The binder covers a mixed surface on a DUF5329 domain-containing protein from Adhaeribacter. Near the target's amino terminus runs a helix rich in leucine and aromatic side chains. Further along the chain comes a more polar helix, accompanied by loops that offer serines, an asparagine, arginines and a methionine.

Target sequence: MHKLFTFTFALLLTGWSQQVMAQQGKTGGIKPATVSARKLTEDQKIEHLINYIRGLEGATFIRNGSEYSAKAAAEHLELKRKNAGSRIKTARQFIDNLASESSMSGKKYQIRMKEGKTYFSRELLLKELERIEK

The starting design, a helical minibinder of 66 residues: MRRLSEEEALREFREMMGIMLSDFIFDNYGGPNAEGFAEALRAMSEEDFEFIFRRALRRFRREVLA

Co-folded model of the target and the binder:
């Protein structure tokens, strides 16, 4: 096992902090709350899917025969999304291109839920996406 | 079908490389955060990097230049 670093590079990148401060500082005017209340943007859907993975406490994420926590898997997906940049515009693209299989090995990602049943990650993510789009 | 600018082509290839490197590092080193990513790149053999580069180039040709 090679070195594992849990550094918070993605958390320390100023983009998030600056965006949050700028958005909070501009709370004046009419918010288009009615537009966002009924339909999620694609970015919101992707964020939800990553948070869905992160929240699967007790689940085991399986990649290439190695096992990882749901938290580690979510962090991996965040990194992949960040590095994929403009190639990923929709939640379906996120699932199909980043969250279903390794781009190196082609092996499909799996999740063993705490009750013991194993699913392909794609299946769970597509179901959750369908749920939030209804 | 429009021609890619140099900037667009470099961005597309960089992004494909980023996805593949993220998967390589996670699959082989278990270090998903950005700091572990940099350290893995420092430790990666030239042969591993060439392999990833060739795969990214083939994918780039198929998905972007085709």
């Amino acid at each position: 096992m090679h070195k594992l670093f849990t550094f918070t590079f993605a958390l320390l990148l100023t983009g998030w902090s600056q965006q949050v401060m700028a958005q909070q500082g501009k709370t004046g005017g009419i918010k288009p709350a009615t537009v966002s209340a009924r339909k999620l943007t694609e970015d919101q859907k992707i964020e939800h899917l990553i948070n869905y993975i992160r929240g699967l406490e007790g689940a085991t994420f399986i990649r290439n025969g190695s096992e990882y926590s749901a938290k580690a898997a979510a962090e991996h997906l965040e990194l992949k999304r960040k590095n994929a940049g403009s190639r990923i515009k929709t939640a379906r693209q996120f699932i199909d291109n980043l969250a279903s299989e390794s781009s190196m090995s082609g092996k499909k990602y799996q999740i063993r839920m705490k009750e013991g049943k194993t699913y392909f990650s794609r299946e769970l993510l597509l179901k959750e996406l369908e749920r939030i789009e209804k | 079908m429009r021609r890619l600018s140099e900037e667009e082509a470099l961005r597309e290839f960089r992004e494909m490389m980023g996805i593949m490197l993220s998967d390589f590092i996670f699959d082989n080193y278990g270090g998903p955060n950005a700091e572990g990513f940099a350290e893995a790149l420092r430790a990666m053999s030239e042969e591993d990097f060439e392999f990833i580069f060739r795969r990214a180039l083939r994918r780039f040709r198929r998905e972007v230049l085709a």

All structures and binding effects described here are inferred by computation, and none has been measured. Each trial makes one or more mutations in the best design so far, called the template, and is judged against it.

Trial 1 changes glutamate 15 to lysine in the binder's first helix. Assuming the binder acquires this mutation, the complex is predicted to be less stable. The charge is reversed, but neither design settles reliably onto the target, so no particular contact can be blamed. The starting design remains the template.

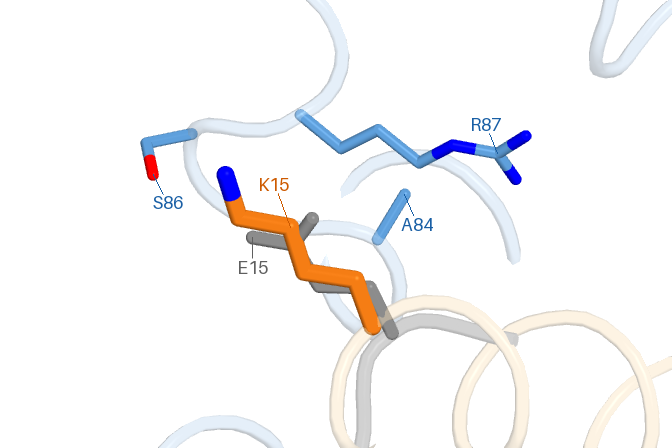
Glutamate 15 to lysine, with the old binder laid onto the new pose, showing the old side chain in gray, the new one in orange and target Ala84, Ser86 and Arg87 in blue. The close-ups each come from a single predicted structure, whose polar contacts are dashed; some don't hold up in repeat predictions, and the text doesn't count them.

Trial 2 changes aspartate 23 to tryptophan in the first helix and asparagine 33 to valine in a loop. With these in place, predicted binding falls. Both exchange polar groups for hydrophobic ones, but the binder's placement is still uncertain and their effects cannot be separated. Neither is kept.

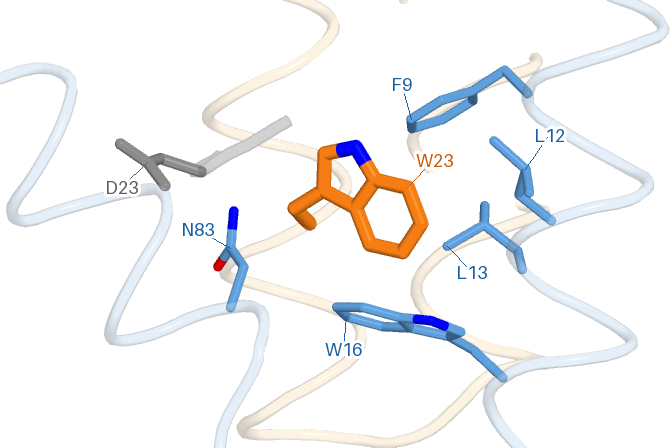
Aspartate 23 to tryptophan, the old binder overlaid on the new pose, with target Phe9, Leu12, Leu13, Trp16 and Asn83.

Trial 3 changes aspartate 23 to serine, along with alanine 34 to lysine and glutamate 39 to histidine in the second helix. The variant's computed affinity is lower than the template's. Removing two acids and adding a lysine makes the binder more positive, though without a dependable structure the cause stays open. All three are dropped.

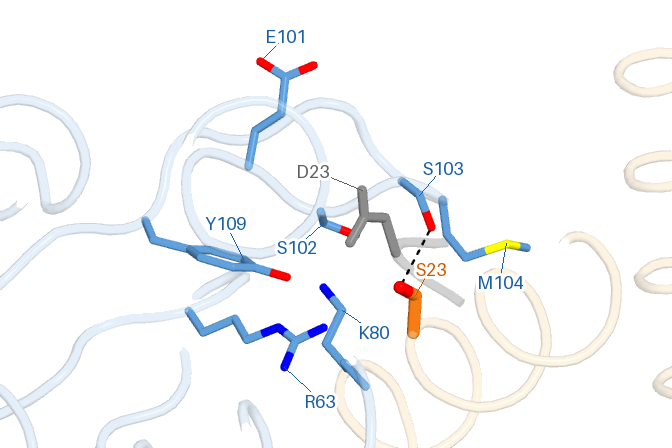
Aspartate 23 to serine, with target Lys80, Ser102, Ser103, Met104 and Tyr109.

Trial 4 changes phenylalanine 53 to tyrosine in the third helix. There is reason to expect that this makes binding stronger. The ring gains a hydroxyl, and the binder now takes up a definite position. Tyr53 itself makes no consistent contact with the target, so a direct interaction does not explain the gain. This variant becomes the template.

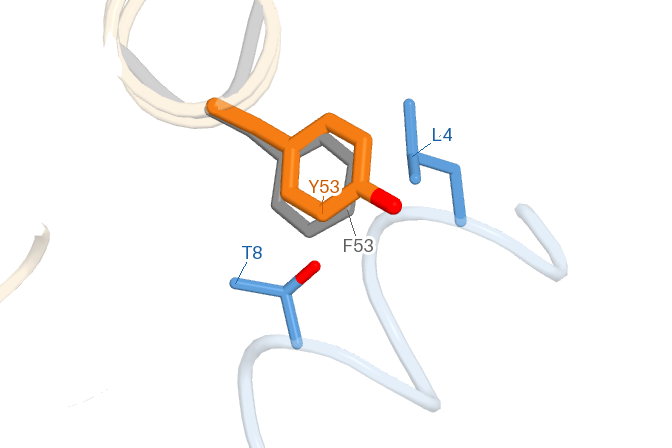
Phenylalanine 53 to tyrosine, the old binder overlaid on the new pose, with target Leu4 and Thr8.

Trial 5 changes glycine 18 to serine in the first helix, and modelled binding comes out weaker than for the template. Gly18 just grazes target Trp16 and Asn83, whereas the serine variant has no clear placement. Perhaps the helix lies too close to the target here to accept even a small side chain. Glycine stays.

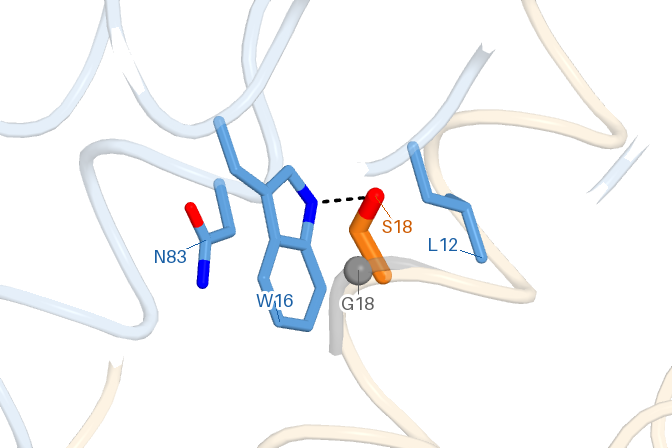
Glycine 18 to serine, with target Leu12, Trp16 and Asn83.

Trial 6 changes leucine 41 to phenylalanine in the second helix and arginine 59 to threonine in the third. The model suggests that these leave affinity far lower than before. In the template, Leu41 rests against target Leu13 and Arg59 brushes target Ser103, while the variant cannot be placed with confidence. A rigid ring may crowd a spot that fits leucine, though the lost arginine could also matter. Both mutations are discarded.

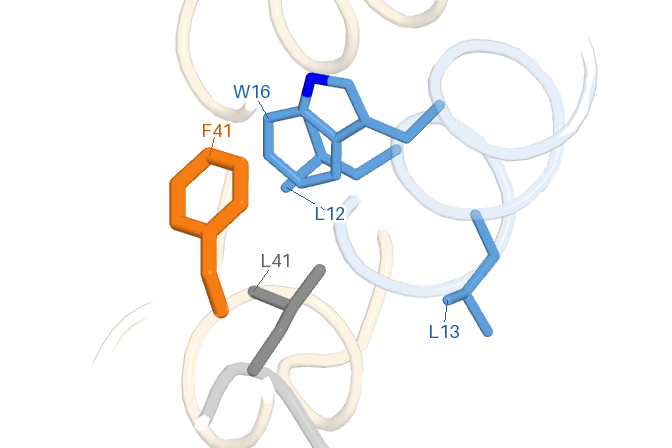
Leucine 41 to phenylalanine, the variant overlaid on the earlier pose, with target Leu12, Leu13 and Trp16.

Trial 7 changes glutamate 46 to arginine in the third helix. If the binder takes this mutation, the complex is expected to be about as stable as before. Either residue lies against target Phe5, which suggests a contact that uses the side chain's carbon stem and cares little about its charge. The template keeps glutamate.

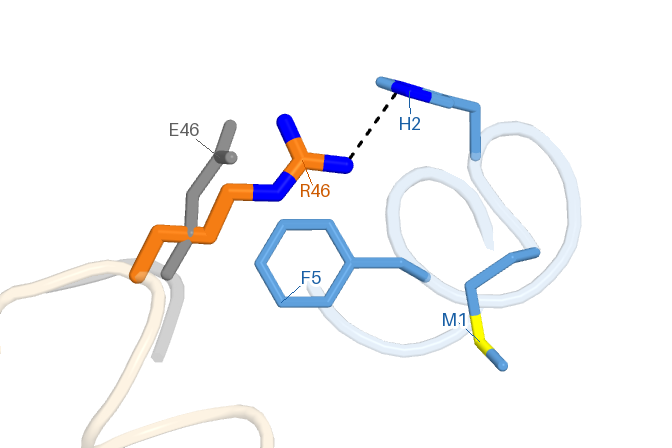
Glutamate 46 to arginine, with target Met1, His2 and Phe5.

Trial 8 changes tyrosine 53 to arginine. With arginine in place, predicted binding stays roughly level. Where tyrosine has no steady partner, arginine lightly touches target Thr6, and binder Phe49 loses its contact with target Phe5. An aromatic ring therefore seems unnecessary here. Tyrosine and arginine both have a polar tip that phenylalanine lacks, which may be what matters. Tyr53 is retained.

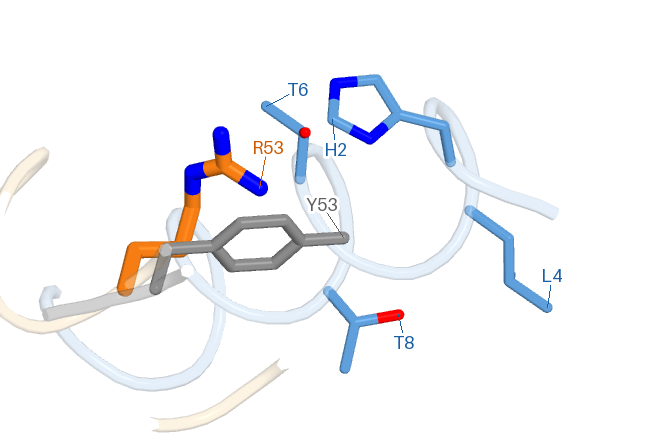
Tyrosine 53 to arginine, with target His2, Leu4, Thr6 and Thr8.

Trial 9 changes glutamate 15 to arginine and aspartate 27 to proline, both in the first helix. The variant's modelled affinity is far lower than the template's. Glu15 nestles against target Ala84, Gly85, Ser86 and Arg87, hydrogen bonding to the backbone and side chain of Ser86, while Asp27 meets target Asn64. The variant has no settled position. Arginine would bring positive charge toward target Arg87, and proline can disrupt a helix, so either could be responsible. Neither is kept.

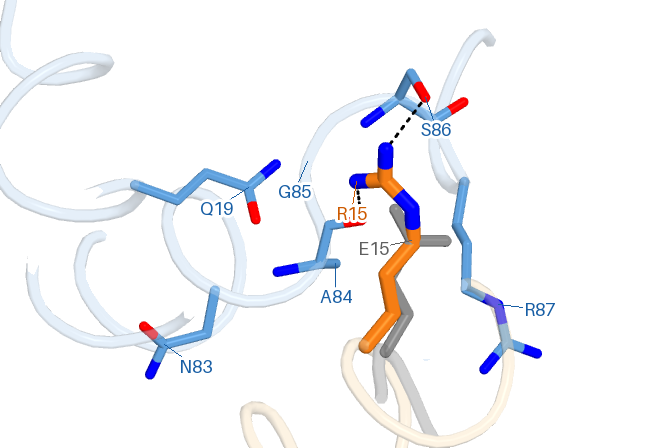
Glutamate 15 to arginine, with target Ala84, Gly85, Ser86 and Arg87.

Trial 10 changes phenylalanine 26 to methionine in the first helix, with alanine 34 to methionine and phenylalanine 37 to methionine in the second. These can be expected to make binding weaker. Phe26 lies against target Tyr68 and His76, Ala34 skims target Leu79, and Phe37 covers target Trp16, Leu79 and Asn83. With the methionines, the arrangement becomes uncertain. Flexible chains may substitute poorly for flat rings, although no single mutation is isolated. The template stands.

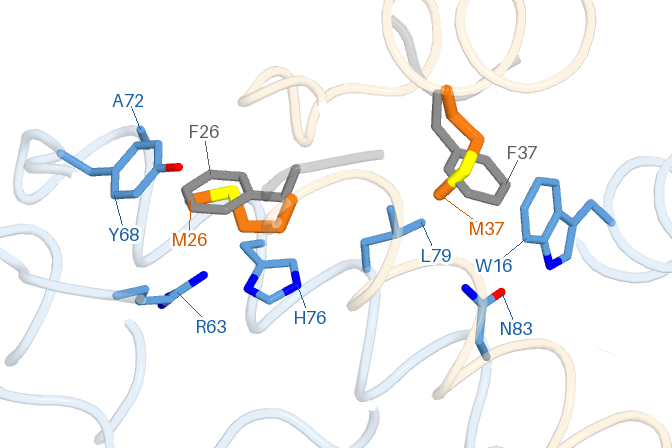
Phenylalanines 26 and 37 to methionine, with target Trp16, Tyr68, His76, Leu79 and Asn83.

Trial 11 changes glutamate 15 to leucine, serine 45 to isoleucine in a loop, and tyrosine 53 to histidine. Computed binding comes out much weaker than for the template, and no reliable complex emerges. Of the original residues, only Glu15 contacts the target steadily, and leucine cannot reproduce its hydrogen bonds to target Ser86. That makes it the likeliest cause, consistent with the lysine and arginine variants. Nothing is carried forward.

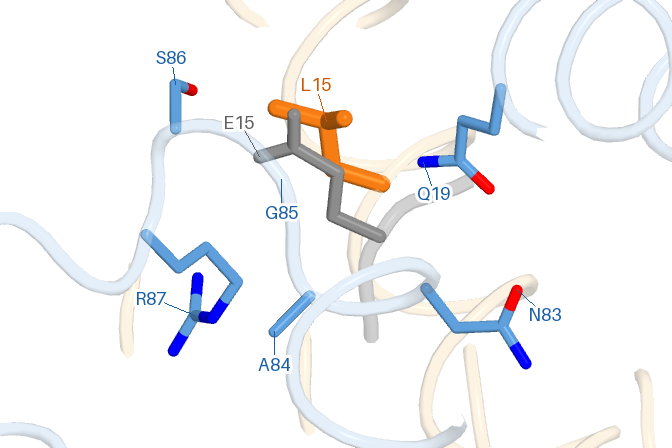
Glutamate 15 to leucine, the variant overlaid on the earlier pose, with target Ala84, Gly85, Ser86 and Arg87.

Trial 12 changes serine 22 to lysine in the first helix and phenylalanine 37 to histidine. The model puts affinity far lower than before. Ser22 fits against target Leu79 and Lys80, with a hydrogen bond to target Asn83 and another from its backbone to target His76. The variant loses this defined fit. Lysine may be too long and too positive beside target Lys80, while histidine offers a less hydrophobic ring to target Trp16 and Leu79. Both are dropped.

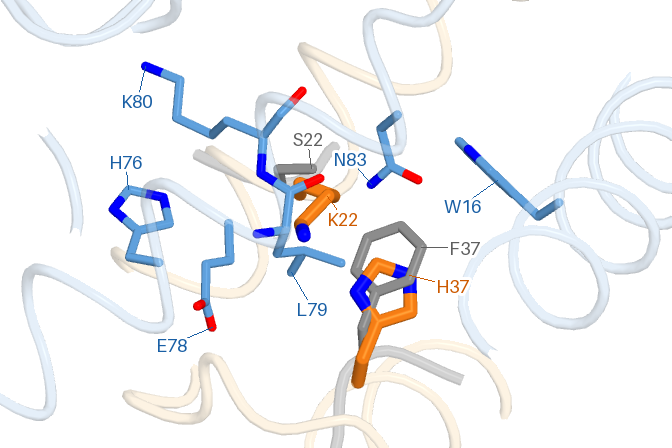
Serine 22 to lysine and phenylalanine 37 to histidine, the variant overlaid on the earlier pose, with target Trp16, His76, Leu79, Lys80 and Asn83.

Trial 13 changes glycine 31 to aspartate and serine 45 to threonine, both in loops. Assuming the binder acquires both, the complex is predicted to be less stable. Gly31 only grazes target Leu79, whereas Asp31 meets target Tyr68 and hydrogen bonds to target His76. Position 45 still has no steady partner. Elsewhere, binder Asp23 gains contact with target Ser103 and Met104, and binder Phe26 with target Leu79. However, binder Ser22 and Asp23 lose their hydrogen bonds to His76, and Ser22 leaves target Lys80. The new contacts may displace more useful ones, and the template is unchanged.

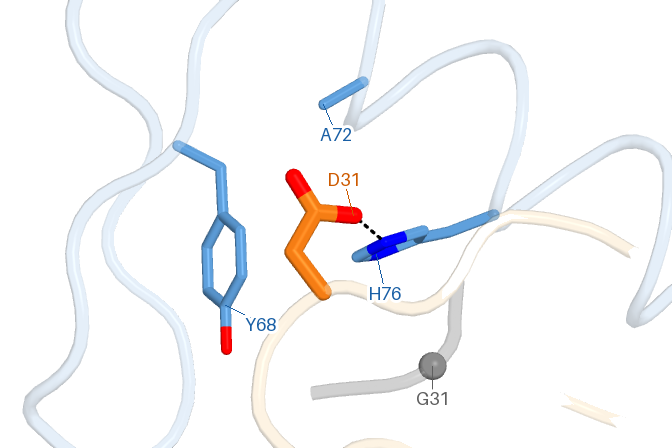
Glycine 31 to aspartate, the old binder overlaid on the new pose, with target Tyr68, Ala72 and His76.

Trial 14 changes phenylalanine 24 to tryptophan in the first helix. With tryptophan in place, modelled binding falls. Phe24 presses against target Met104, a common pairing of aromatic ring and sulfur-bearing chain. The variant's position is unclear, possibly because the larger ring does not fit. Phenylalanine stays.

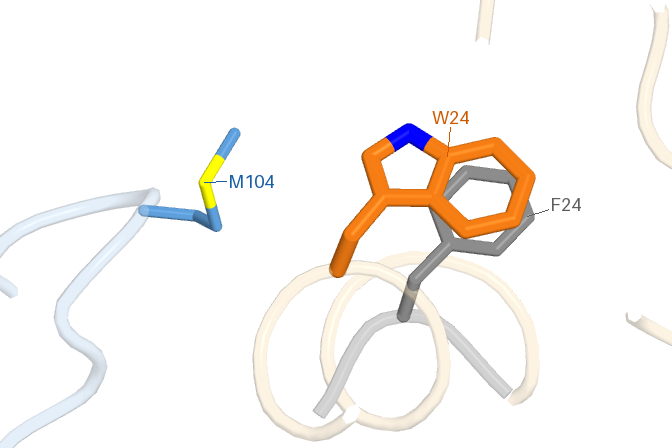
Phenylalanine 24 to tryptophan, with target Met104.

Trial 15 changes alanine 9 to leucine, leucine 10 to glutamate and methionine 16 to isoleucine, all in the first helix. The variant's predicted affinity is higher than the template's. Binder position 9 has no lasting target contact before or after, Glu10 gains one with target Phe7, and Ile16 lies against target Arg87 as methionine does. The added contact or the stiffer isoleucine might help, but credit belongs to the set. All three enter the template.

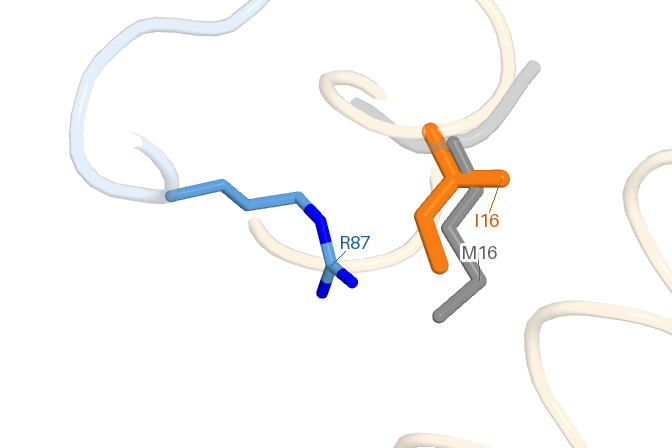
Methionine 16 to isoleucine, with target Arg87.

Trial 16 changes aspartate 27 to glutamate and phenylalanine 37 to tyrosine. There is reason to expect much stronger binding. In the current template, Asp27 hydrogen bonds to target Asn64 and Ser102, while the longer Glu27 keeps the Ser102 bond and rests against Asn64. Phe37 touches target Val20 and Leu79, whereas Tyr37 keeps Leu79 and hydrogen bonds to target Asn83. Binder Phe26 also reaches target Ala72, although binder Ser22 loses its backbone bond to target His76 and binder Asp23 its contact with Ser102. Tyrosine plausibly suits a spot where hydrophobic and polar surfaces meet, but either mutation could drive the gain. Both are carried forward.

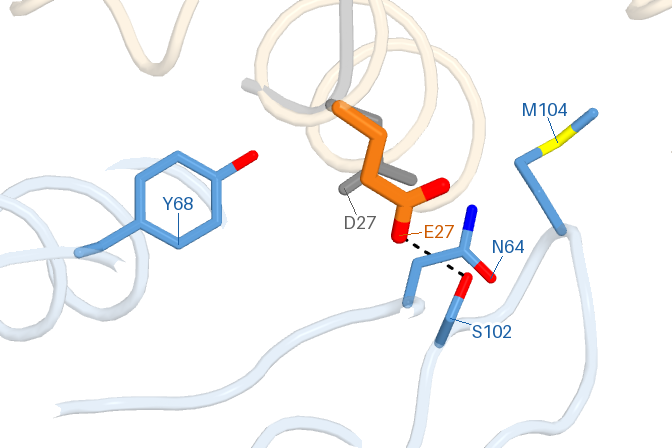
Aspartate 27 to glutamate, with target Asn64, Tyr68, Ser102 and Met104.

Trial 17 changes glutamate 27 to leucine, and predicted binding comes out far weaker than for the template. Leucine still lies against target Asn64 but cannot hydrogen bond to target Ser102. Binder Asp23 picks up bonds to target Ser102 and the Met104 backbone, plus contact with target Ser103, without making up the loss. This single mutation suggests that the carboxylate matters more than filling the space. Glutamate stays.

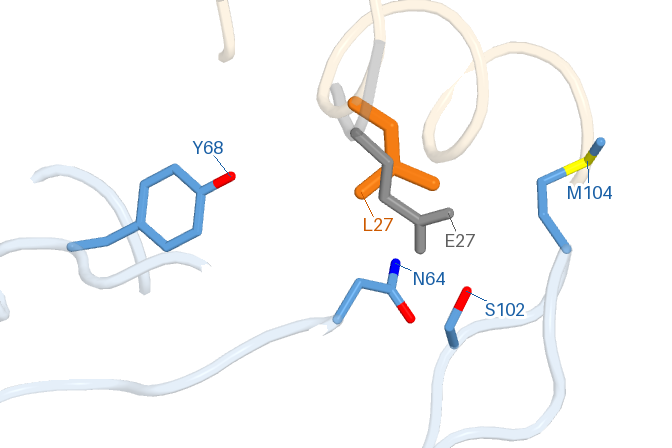
Glutamate 27 to leucine, with target Asn64, Tyr68, Ser102 and Met104.

The best design overall comes from trial 16 and is predicted to bind far more strongly than the start. Its new residues are Leu9, Glu10, Ile16, Glu27, Tyr37 and Tyr53.

Final sequence: MRRLSEEELEREFREIMGIMLSDFIFENYGGPNAEGYAEALRAMSEEDFEFIYRRALRRFRREVLA

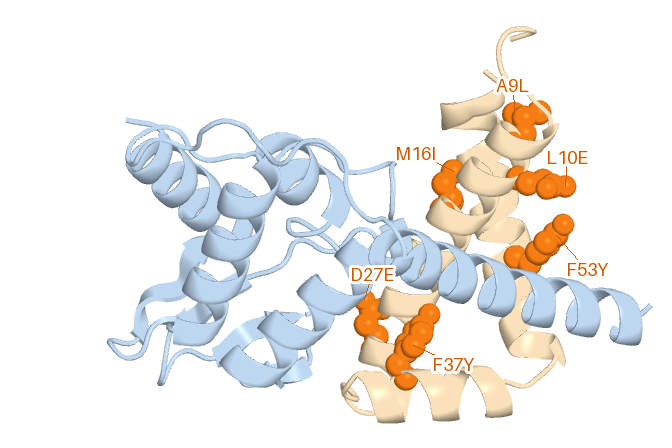
The final complex, with the target pale blue, the binder pale orange and the side chains that differ from the start as orange spheres.

The predictions favor a binder whose first helix carries most of the interface, with well-placed acids. Glu15 hydrogen bonds to the target loop at Ser86 and Arg87, and Glu27 to target Ser102. Asp23 forms a salt bridge with target Lys80 and hydrogen bonds to target His76, Ser103 and Tyr109. Binder Glu12 and Glu63 pair with target Arg87, though neither is tested by mutation. Small residues appear to suit binder positions 18 and 22.

Around these, the models favor aromatic rings of moderate size: Phe24 against target Met104, Phe26 against target Tyr68, Ala72 and His76, and Tyr37 at target Leu79 and Asn83. Binder Met17, Leu41, Phe49 and Tyr53 cover the target's hydrophobic amino-terminal helix, where binder positions 46 and 53 also tolerate arginine. Single mutations argue against lysine at binder position 15, added bulk at 18 or 24, and a hydrophobic residue at 27. Combined mutations caution, less directly, against removing the acid at 23, enlarging 22 or 41, and giving up the rings at 26 and 37.